The binder covers a face of a cold shock protein from Eubacteriales where β-strands display a cluster of aromatic side chains, bordered by charged residues and loops.

Target sequence: MSSYTGTVKWFNQEKGYGFISANDGQDVFVHHSQVKEKGTDKDLHEGENVSFSIGEGEKGPMAINVQKI

Starting design, a 94-residue minibinder: MIKIEHGRGFAIVQVPVKEPRRLRNFFLGIVNFLLKELFKDSPELFKRVTVKAIVGKDFIRLILKTKVDSKKADRVMEEVVYEVASVIREINAQ

The aromatic cluster consists of target Trp10, Tyr17, Phe19, Phe29 and His31, and the binder's first and third helices lie across it. The binder also reaches target Asp27 and the target loop from Gly57 to Gly60.

All structures and outcomes here are computed by predicting and comparing complexes, and none is measured. Each trial makes substitutions in the binder and is compared with the best design so far. Substitutions are dropped unless they are said to carry forward.

## Trial 1: positions 19 and 46

What happens with Glu19 to Tyr and Phe46 to His? The model rates the pair as probably deleterious. Neither residue at position 19 keeps a steady contact here. Phe46, however, rests against target Glu58 and Lys59 and forms a backbone hydrogen bond with the lysine. Histidine loses all of this, and binder Leu35 and Val51 also let go of Lys59, suggesting that the more polar ring supports this loop less well.

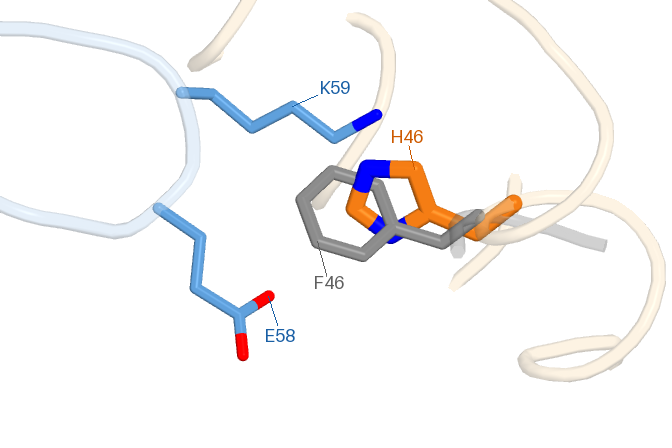
Phe46 to His beside target Glu58 and Lys59, with the old side chain gray, the new one orange and target residues blue. Dashes in these pictures mark polar contacts in a single prediction; only those that persist from model to model count as bonds in the text.

## Trial 2: positions 22 and 90

How does the design fare with Arg22 to Glu and Glu90 to Leu? It is less likely to bind, by the model. Arg22 forms a salt bridge with target Asp27 and hydrogen bonds with target Ser21 and the Gly25 backbone. Glutamate instead puts a negative charge beside the negative aspartate. Leu90 still touches target Trp10 but cannot keep the hydrogen bond to target Asn12, so both substitutions may contribute.

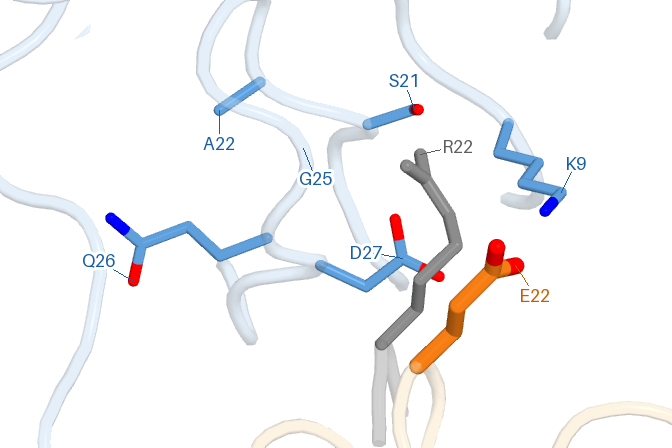
Arg22 to Glu near target Ser21, Gly25 and Asp27.

## Trial 3: positions 26 and 87

What follows from Phe26 to Gln and Val87 to Met? Together they are predicted to be strongly deleterious. Phe26 sits among target Trp10, Phe19, Asp27 and Phe29, while Val87 meets target Trp10, Lys15 and Tyr17. The model cannot place this variant reliably, so its contacts are unknown. Trading an aromatic ring for a polar amide in that cluster is a plausible cause, though the longer methionine could also interfere.

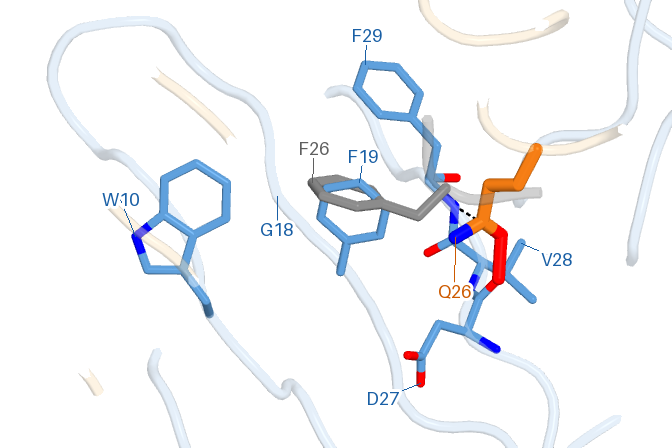
Phe26 to Gln among target Trp10, Phe19, Asp27 and Phe29.

## Trial 4: positions 25 and 32

What do Asn25 to Met and Asn32 to Glu do in the first helix? The predicted benefit is large, and both carry forward. Met25 gives up a hydrogen bond to target Gln26 and lies against that residue and target Pro61. Asn32 contacted only target Lys59, whereas Glu32 also touches target Gly57 and Gly60 and hydrogen-bonds to the backbone of Glu58 and Lys59. A longer side chain ending in a carboxylate probably suits the loop's backbone NH groups, although this trial cannot divide the credit.

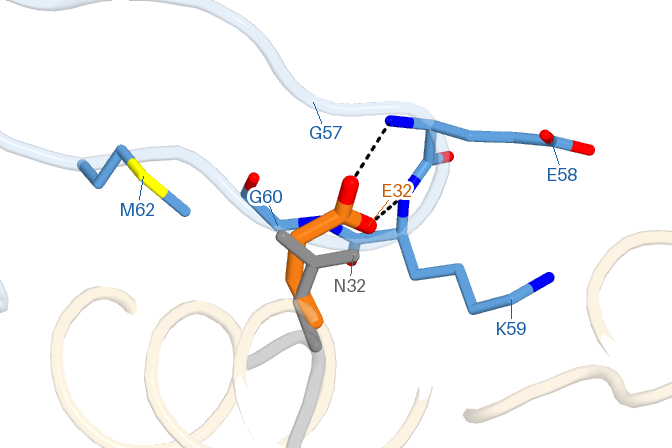
Asn32 to Glu at the target loop from Gly57 to Gly60.

## Trial 5: positions 25 and 32

And with Met25 to Asn and Glu32 to Ser? Binding becomes less likely, by the model. Asn25 regains its hydrogen bond to target Gln26. Ser32 touches target Lys59 but makes none of glutamate's hydrogen bonds to the loop, perhaps because it is too short.

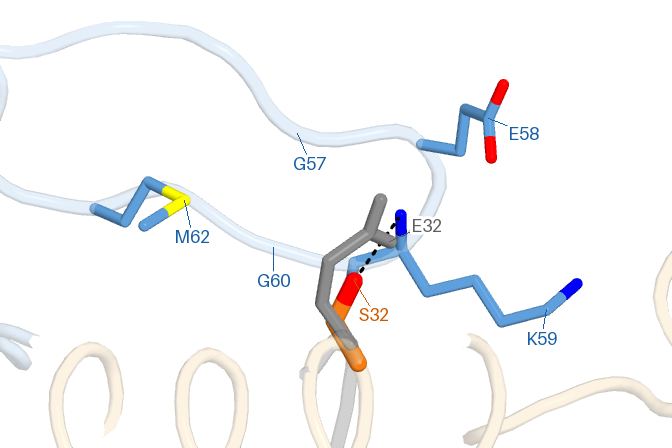
Glu32 to Ser beside target Gly57, Glu58, Lys59 and Gly60.

## Trial 6: positions 15 and 30

What is the effect of Val15 to Gly with Ile30 to Leu? The pair is predicted to be beneficial and carries forward. Position 15, in the second strand, has no lasting target contact before or after. In the design being modified, Ile30 touches only target Phe29, while leucine, which branches farther from the backbone, also reaches target Tyr17. Binder Gln94 gains hydrogen bonds to target Glu46 and the Lys9 backbone as well. Either substitution may be subtly reseating the binder.

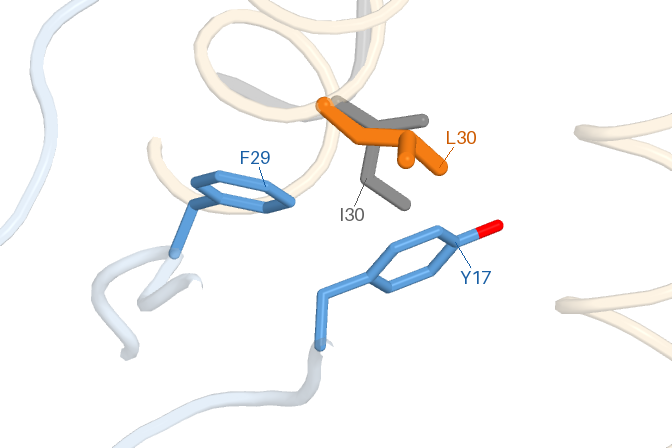
Ile30 to Leu beside target Tyr17 and Phe29.

## Trial 7: positions 23 and 86

What comes of Leu23 to Gly and Ser86 to Gly? The prediction is neutral. Leu23 lies against target Phe19 and Asp27, while glycine only grazes the aspartate. Position 86 loses its hydrogen bond to target Lys15. Both side chains therefore seem dispensable, even though they touch the target.

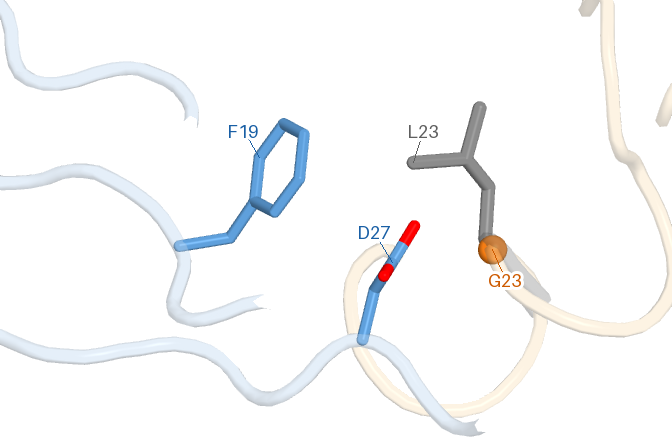
Leu23 to Gly near target Phe19 and Asp27.

## Trial 8: positions 30 and 35

How about Leu30 to Tyr with Leu35 to Val? This variant is far less likely to bind, by the model. Tyr30 still meets target Tyr17 and Phe29, even adding a hydrogen bond to the former, and Val35 still meets target Lys59. Elsewhere, binder Phe26 leaves target Trp10, and binder Glu83 and Ser86 lose their hydrogen bonds to target Tyr17 and Lys15. The bulky tyrosine may prop the surfaces apart, though its effect is not isolated.

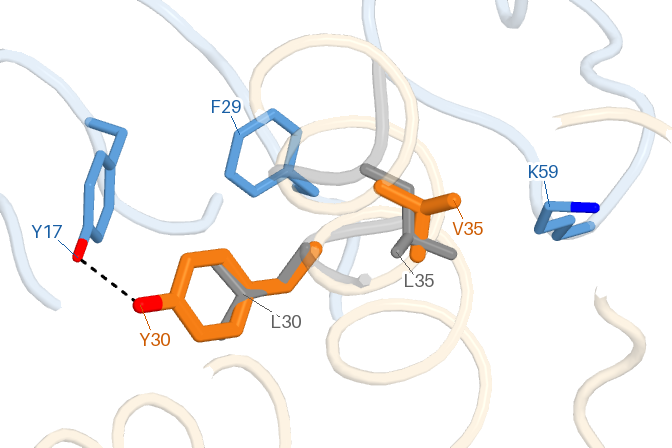
Leu30 to Tyr and Leu35 to Val with target Tyr17, Phe29 and Lys59.

## Trial 9: positions 84 and 86

What do Val84 to Ile and Ser86 to Asp do in the third helix? They leave the predicted likelihood of binding about the same. Position 84 has no steady target contact either way. Asp86 turns the hydrogen bond with target Lys15 into a salt bridge, and binder Glu32 gains contact with target Met62. Water competes for exposed charges, which may explain why the salt bridge adds so little.

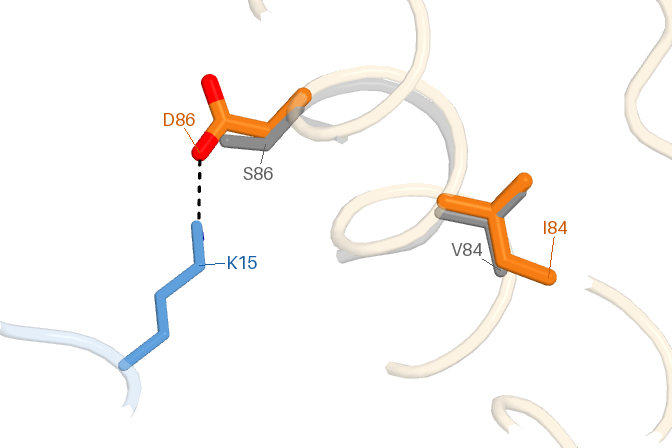
Ser86 to Asp and Val84 to Ile with target Lys15.

## Trial 10: positions 33 and 47

Where do Phe33 to Tyr and Lys47 to Met lead? The model finds them neutral. Tyrosine keeps the ring's contacts with target Tyr17, Phe29 and His31 and adds a hydrogen bond to the histidine. Met47 settles against target Glu58, which lysine only brushed. The ring common to both residues at position 33 may already supply what matters.

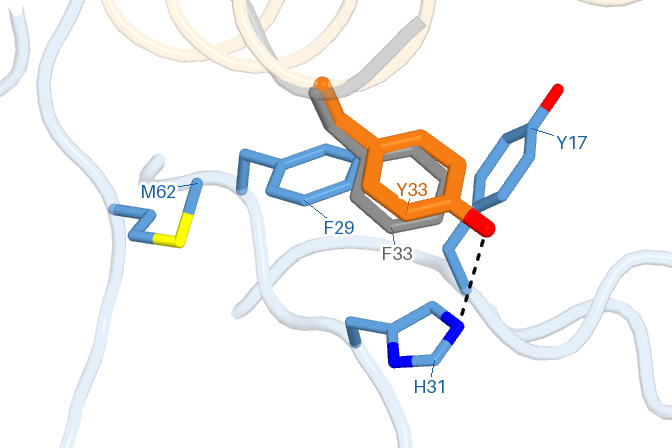
Phe33 to Tyr among target Tyr17, Phe29 and His31.

## Trial 11: positions 25 and 47

What results from Met25 to Gly and Lys47 to Val? Binding is about as likely as before, by the model. Glycine loses methionine's contact with target Gln26 and only skims target Asp27 and Pro61, while position 47 stays at the fringe of the target loop. Binder Arg22 and Glu32 lose their links to target Ser21 and Gly60, respectively. Since methionine seems dispensable, Glu32 is the likelier source of the gain in trial 4.

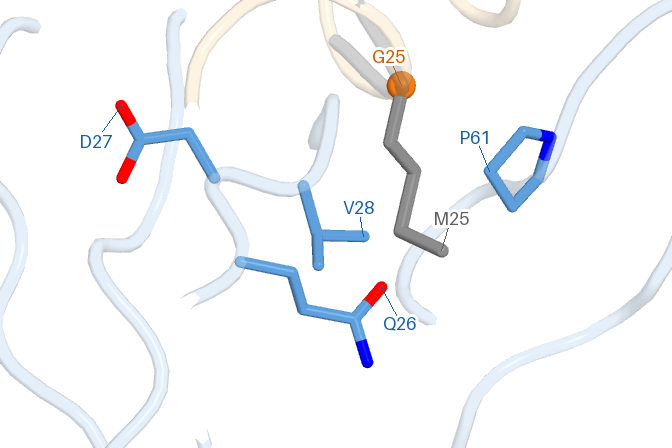
Met25 to Gly near target Gln26, Asp27 and Pro61.

## Trial 12: positions 19 and 47

How does the design respond to Glu19 to Asp and Lys47 to Glu? The pair is predicted to be neutral. In the best design so far, Glu19 forms a salt bridge with target Lys9 but also lies near the negative target Asp27. The shorter aspartate loses both attraction and repulsion, which may cancel. Position 47 makes only glancing contact with target Glu58 and Lys59, whichever charge it carries.

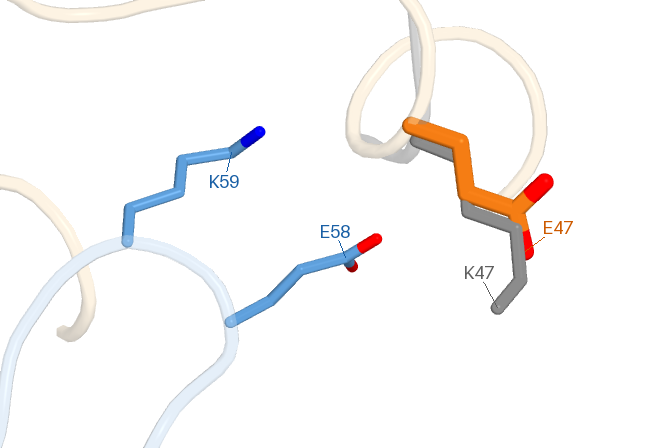
Lys47 to Glu beside target Glu58 and Lys59.

## Trial 13: positions 47 and 94

What about Lys47 to His with Gln94 to Ala? The model sees essentially no change. His47 gains a hydrogen bond to target Glu58, while Ala94 loses those to target Lys9 and Glu46 and most of its contact with target Trp10. Gains may offset losses, or these peripheral bonds may simply count for little.

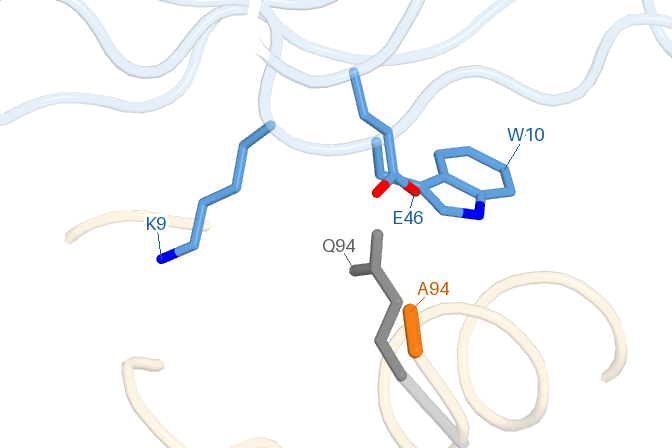
Gln94 to Ala near target Lys9, Trp10 and Glu46.

## Trial 14: positions 22 and 26

What happens with Arg22 to Asn and Phe26 to Ile? They are predicted to be deleterious. Asn22 scarcely reaches target Asp27, although binder Arg21 takes over the hydrogen bonds to target Ser21 and Gly25. Ile26 keeps target Phe19 and Asp27 but loses Trp10, Gly18 and Phe29. The missing salt bridge could be responsible, as could a branched side chain that spans less of the cluster than a flat ring.

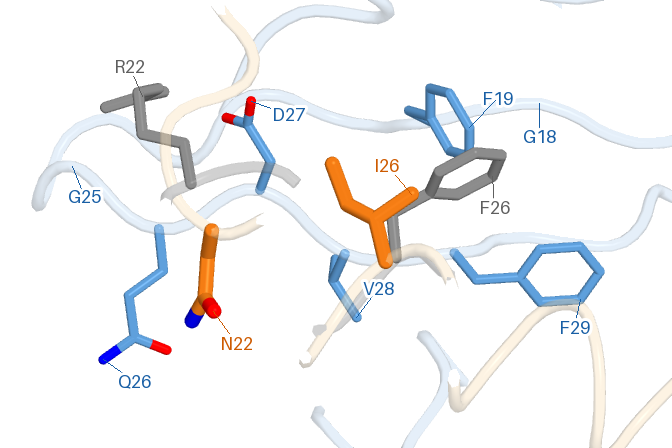
Phe26 to Ile and Arg22 to Asn with target Phe19, Gly25, Asp27 and Phe29.

## Trial 15: positions 7 and 68

What is the effect of Gly7 to Pro and Val68 to Ile? By the model, binding is neither more nor less likely. Position 7 lies in the first strand and position 68 in a loop. Neither has a steady target contact before or after, which fits the outcome.

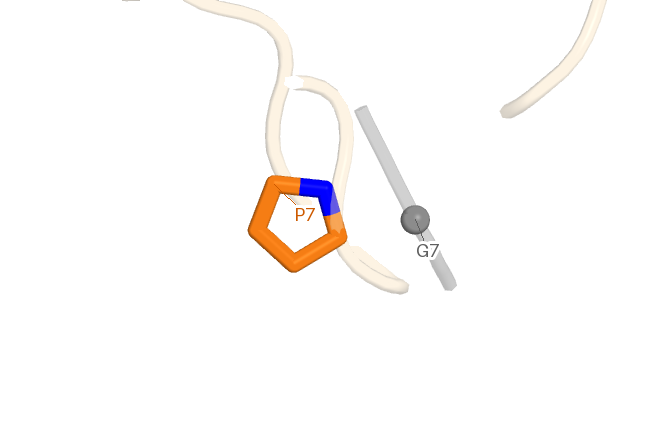
Gly7 to Pro, with no target residue near enough to be drawn.

## Trial 16: positions 22 and 90

How do Arg22 to Trp and Glu90 to His fare? The model finds them strongly deleterious. Trp22 lies against target Gly25 and Gln26 but loses the salt bridge to target Asp27 and arginine's side-chain hydrogen bonds. His90 hydrogen-bonds to target Trp10 in place of Asn12. Binder Phe26 and Phe33 also lose touch with target Trp10 and Tyr17, respectively, suggesting that the disturbance spreads into the aromatic cluster.

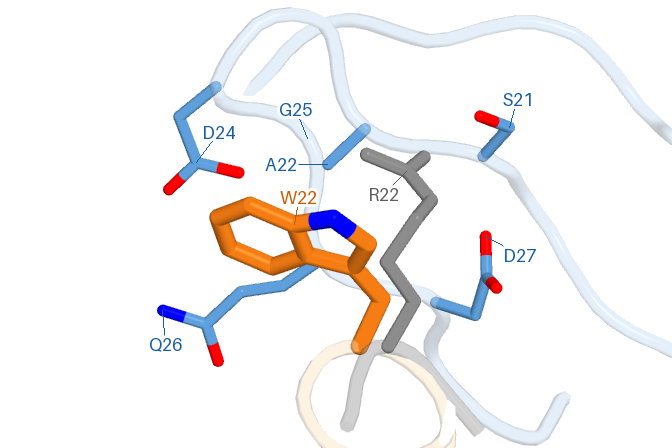
Arg22 to Trp near target Ser21, Gly25, Gln26 and Asp27.

## Trial 17: positions 29 and 90

What follows from Gly29 to Trp and Glu90 to Tyr? Binding becomes far less likely, by the model. Gly29 lightly touches target Phe29, Gly60, Pro61 and Met62. Tryptophan presses against all of these and target Val28, but binder Met25 and Phe26 part from target Gln26 and Asp27, as though the large ring wedges the helix away. Tyr90 stays on target Trp10 without the hydrogen bond to Asn12, which may add to the cost.

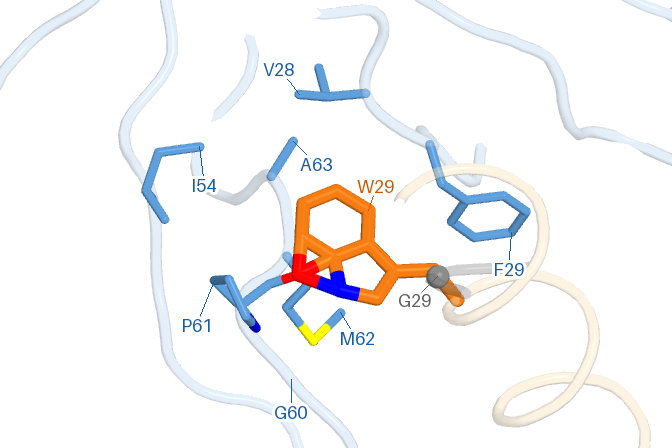
Gly29 to Trp among target Val28, Phe29, Gly60, Pro61 and Met62.

## The resulting design

The best design overall comes from trial 6 and combines Val15 to Gly, Asn25 to Met, Ile30 to Leu and Asn32 to Glu. By the model, it has a confidently placed interface and is far more likely to bind than the starting design.

Its sequence: MIKIEHGRGFAIVQGPVKEPRRLRMFFLGLVEFLLKELFKDSPELFKRVTVKAIVGKDFIRLILKTKVDSKKADRVMEEVVYEVASVIREINAQ

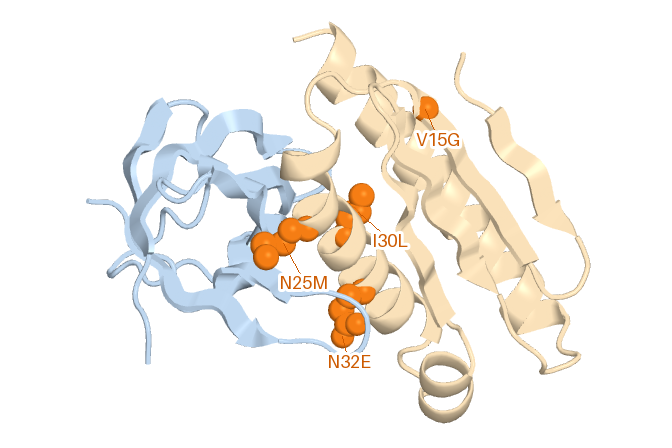
The whole final complex, with the target pale blue, the binder pale orange and side chains that differ from the start as orange spheres.

## What this target wants

The predictions favor a close, nonpolar fit over the target's aromatic cluster: rings at binder positions 26 and 33, leucine at 30, and Val87 and Ile91 alongside. They favor keeping glycine at 29, where the helix passes close to the target.

Around that center, they favor specific polar partners. Binder Arg22 pairs with target Asp27, and binder Glu32 holds the backbone of target Glu58 and Lys59, probably helped by binder Phe46. Binder Glu90, bonded to target Asn12, seems worth keeping, although it was only ever replaced alongside another interface residue. Binder positions 23, 25, 47, 86 and 94 appear tolerant.

Because the substitutions came in pairs, blame for any single one is an inference. With that caution, the predictions argue against removing the positive charge at 22, replacing the ring at 26, or adding bulky rings at 29 or 30, where new local contacts come with losses elsewhere in the interface.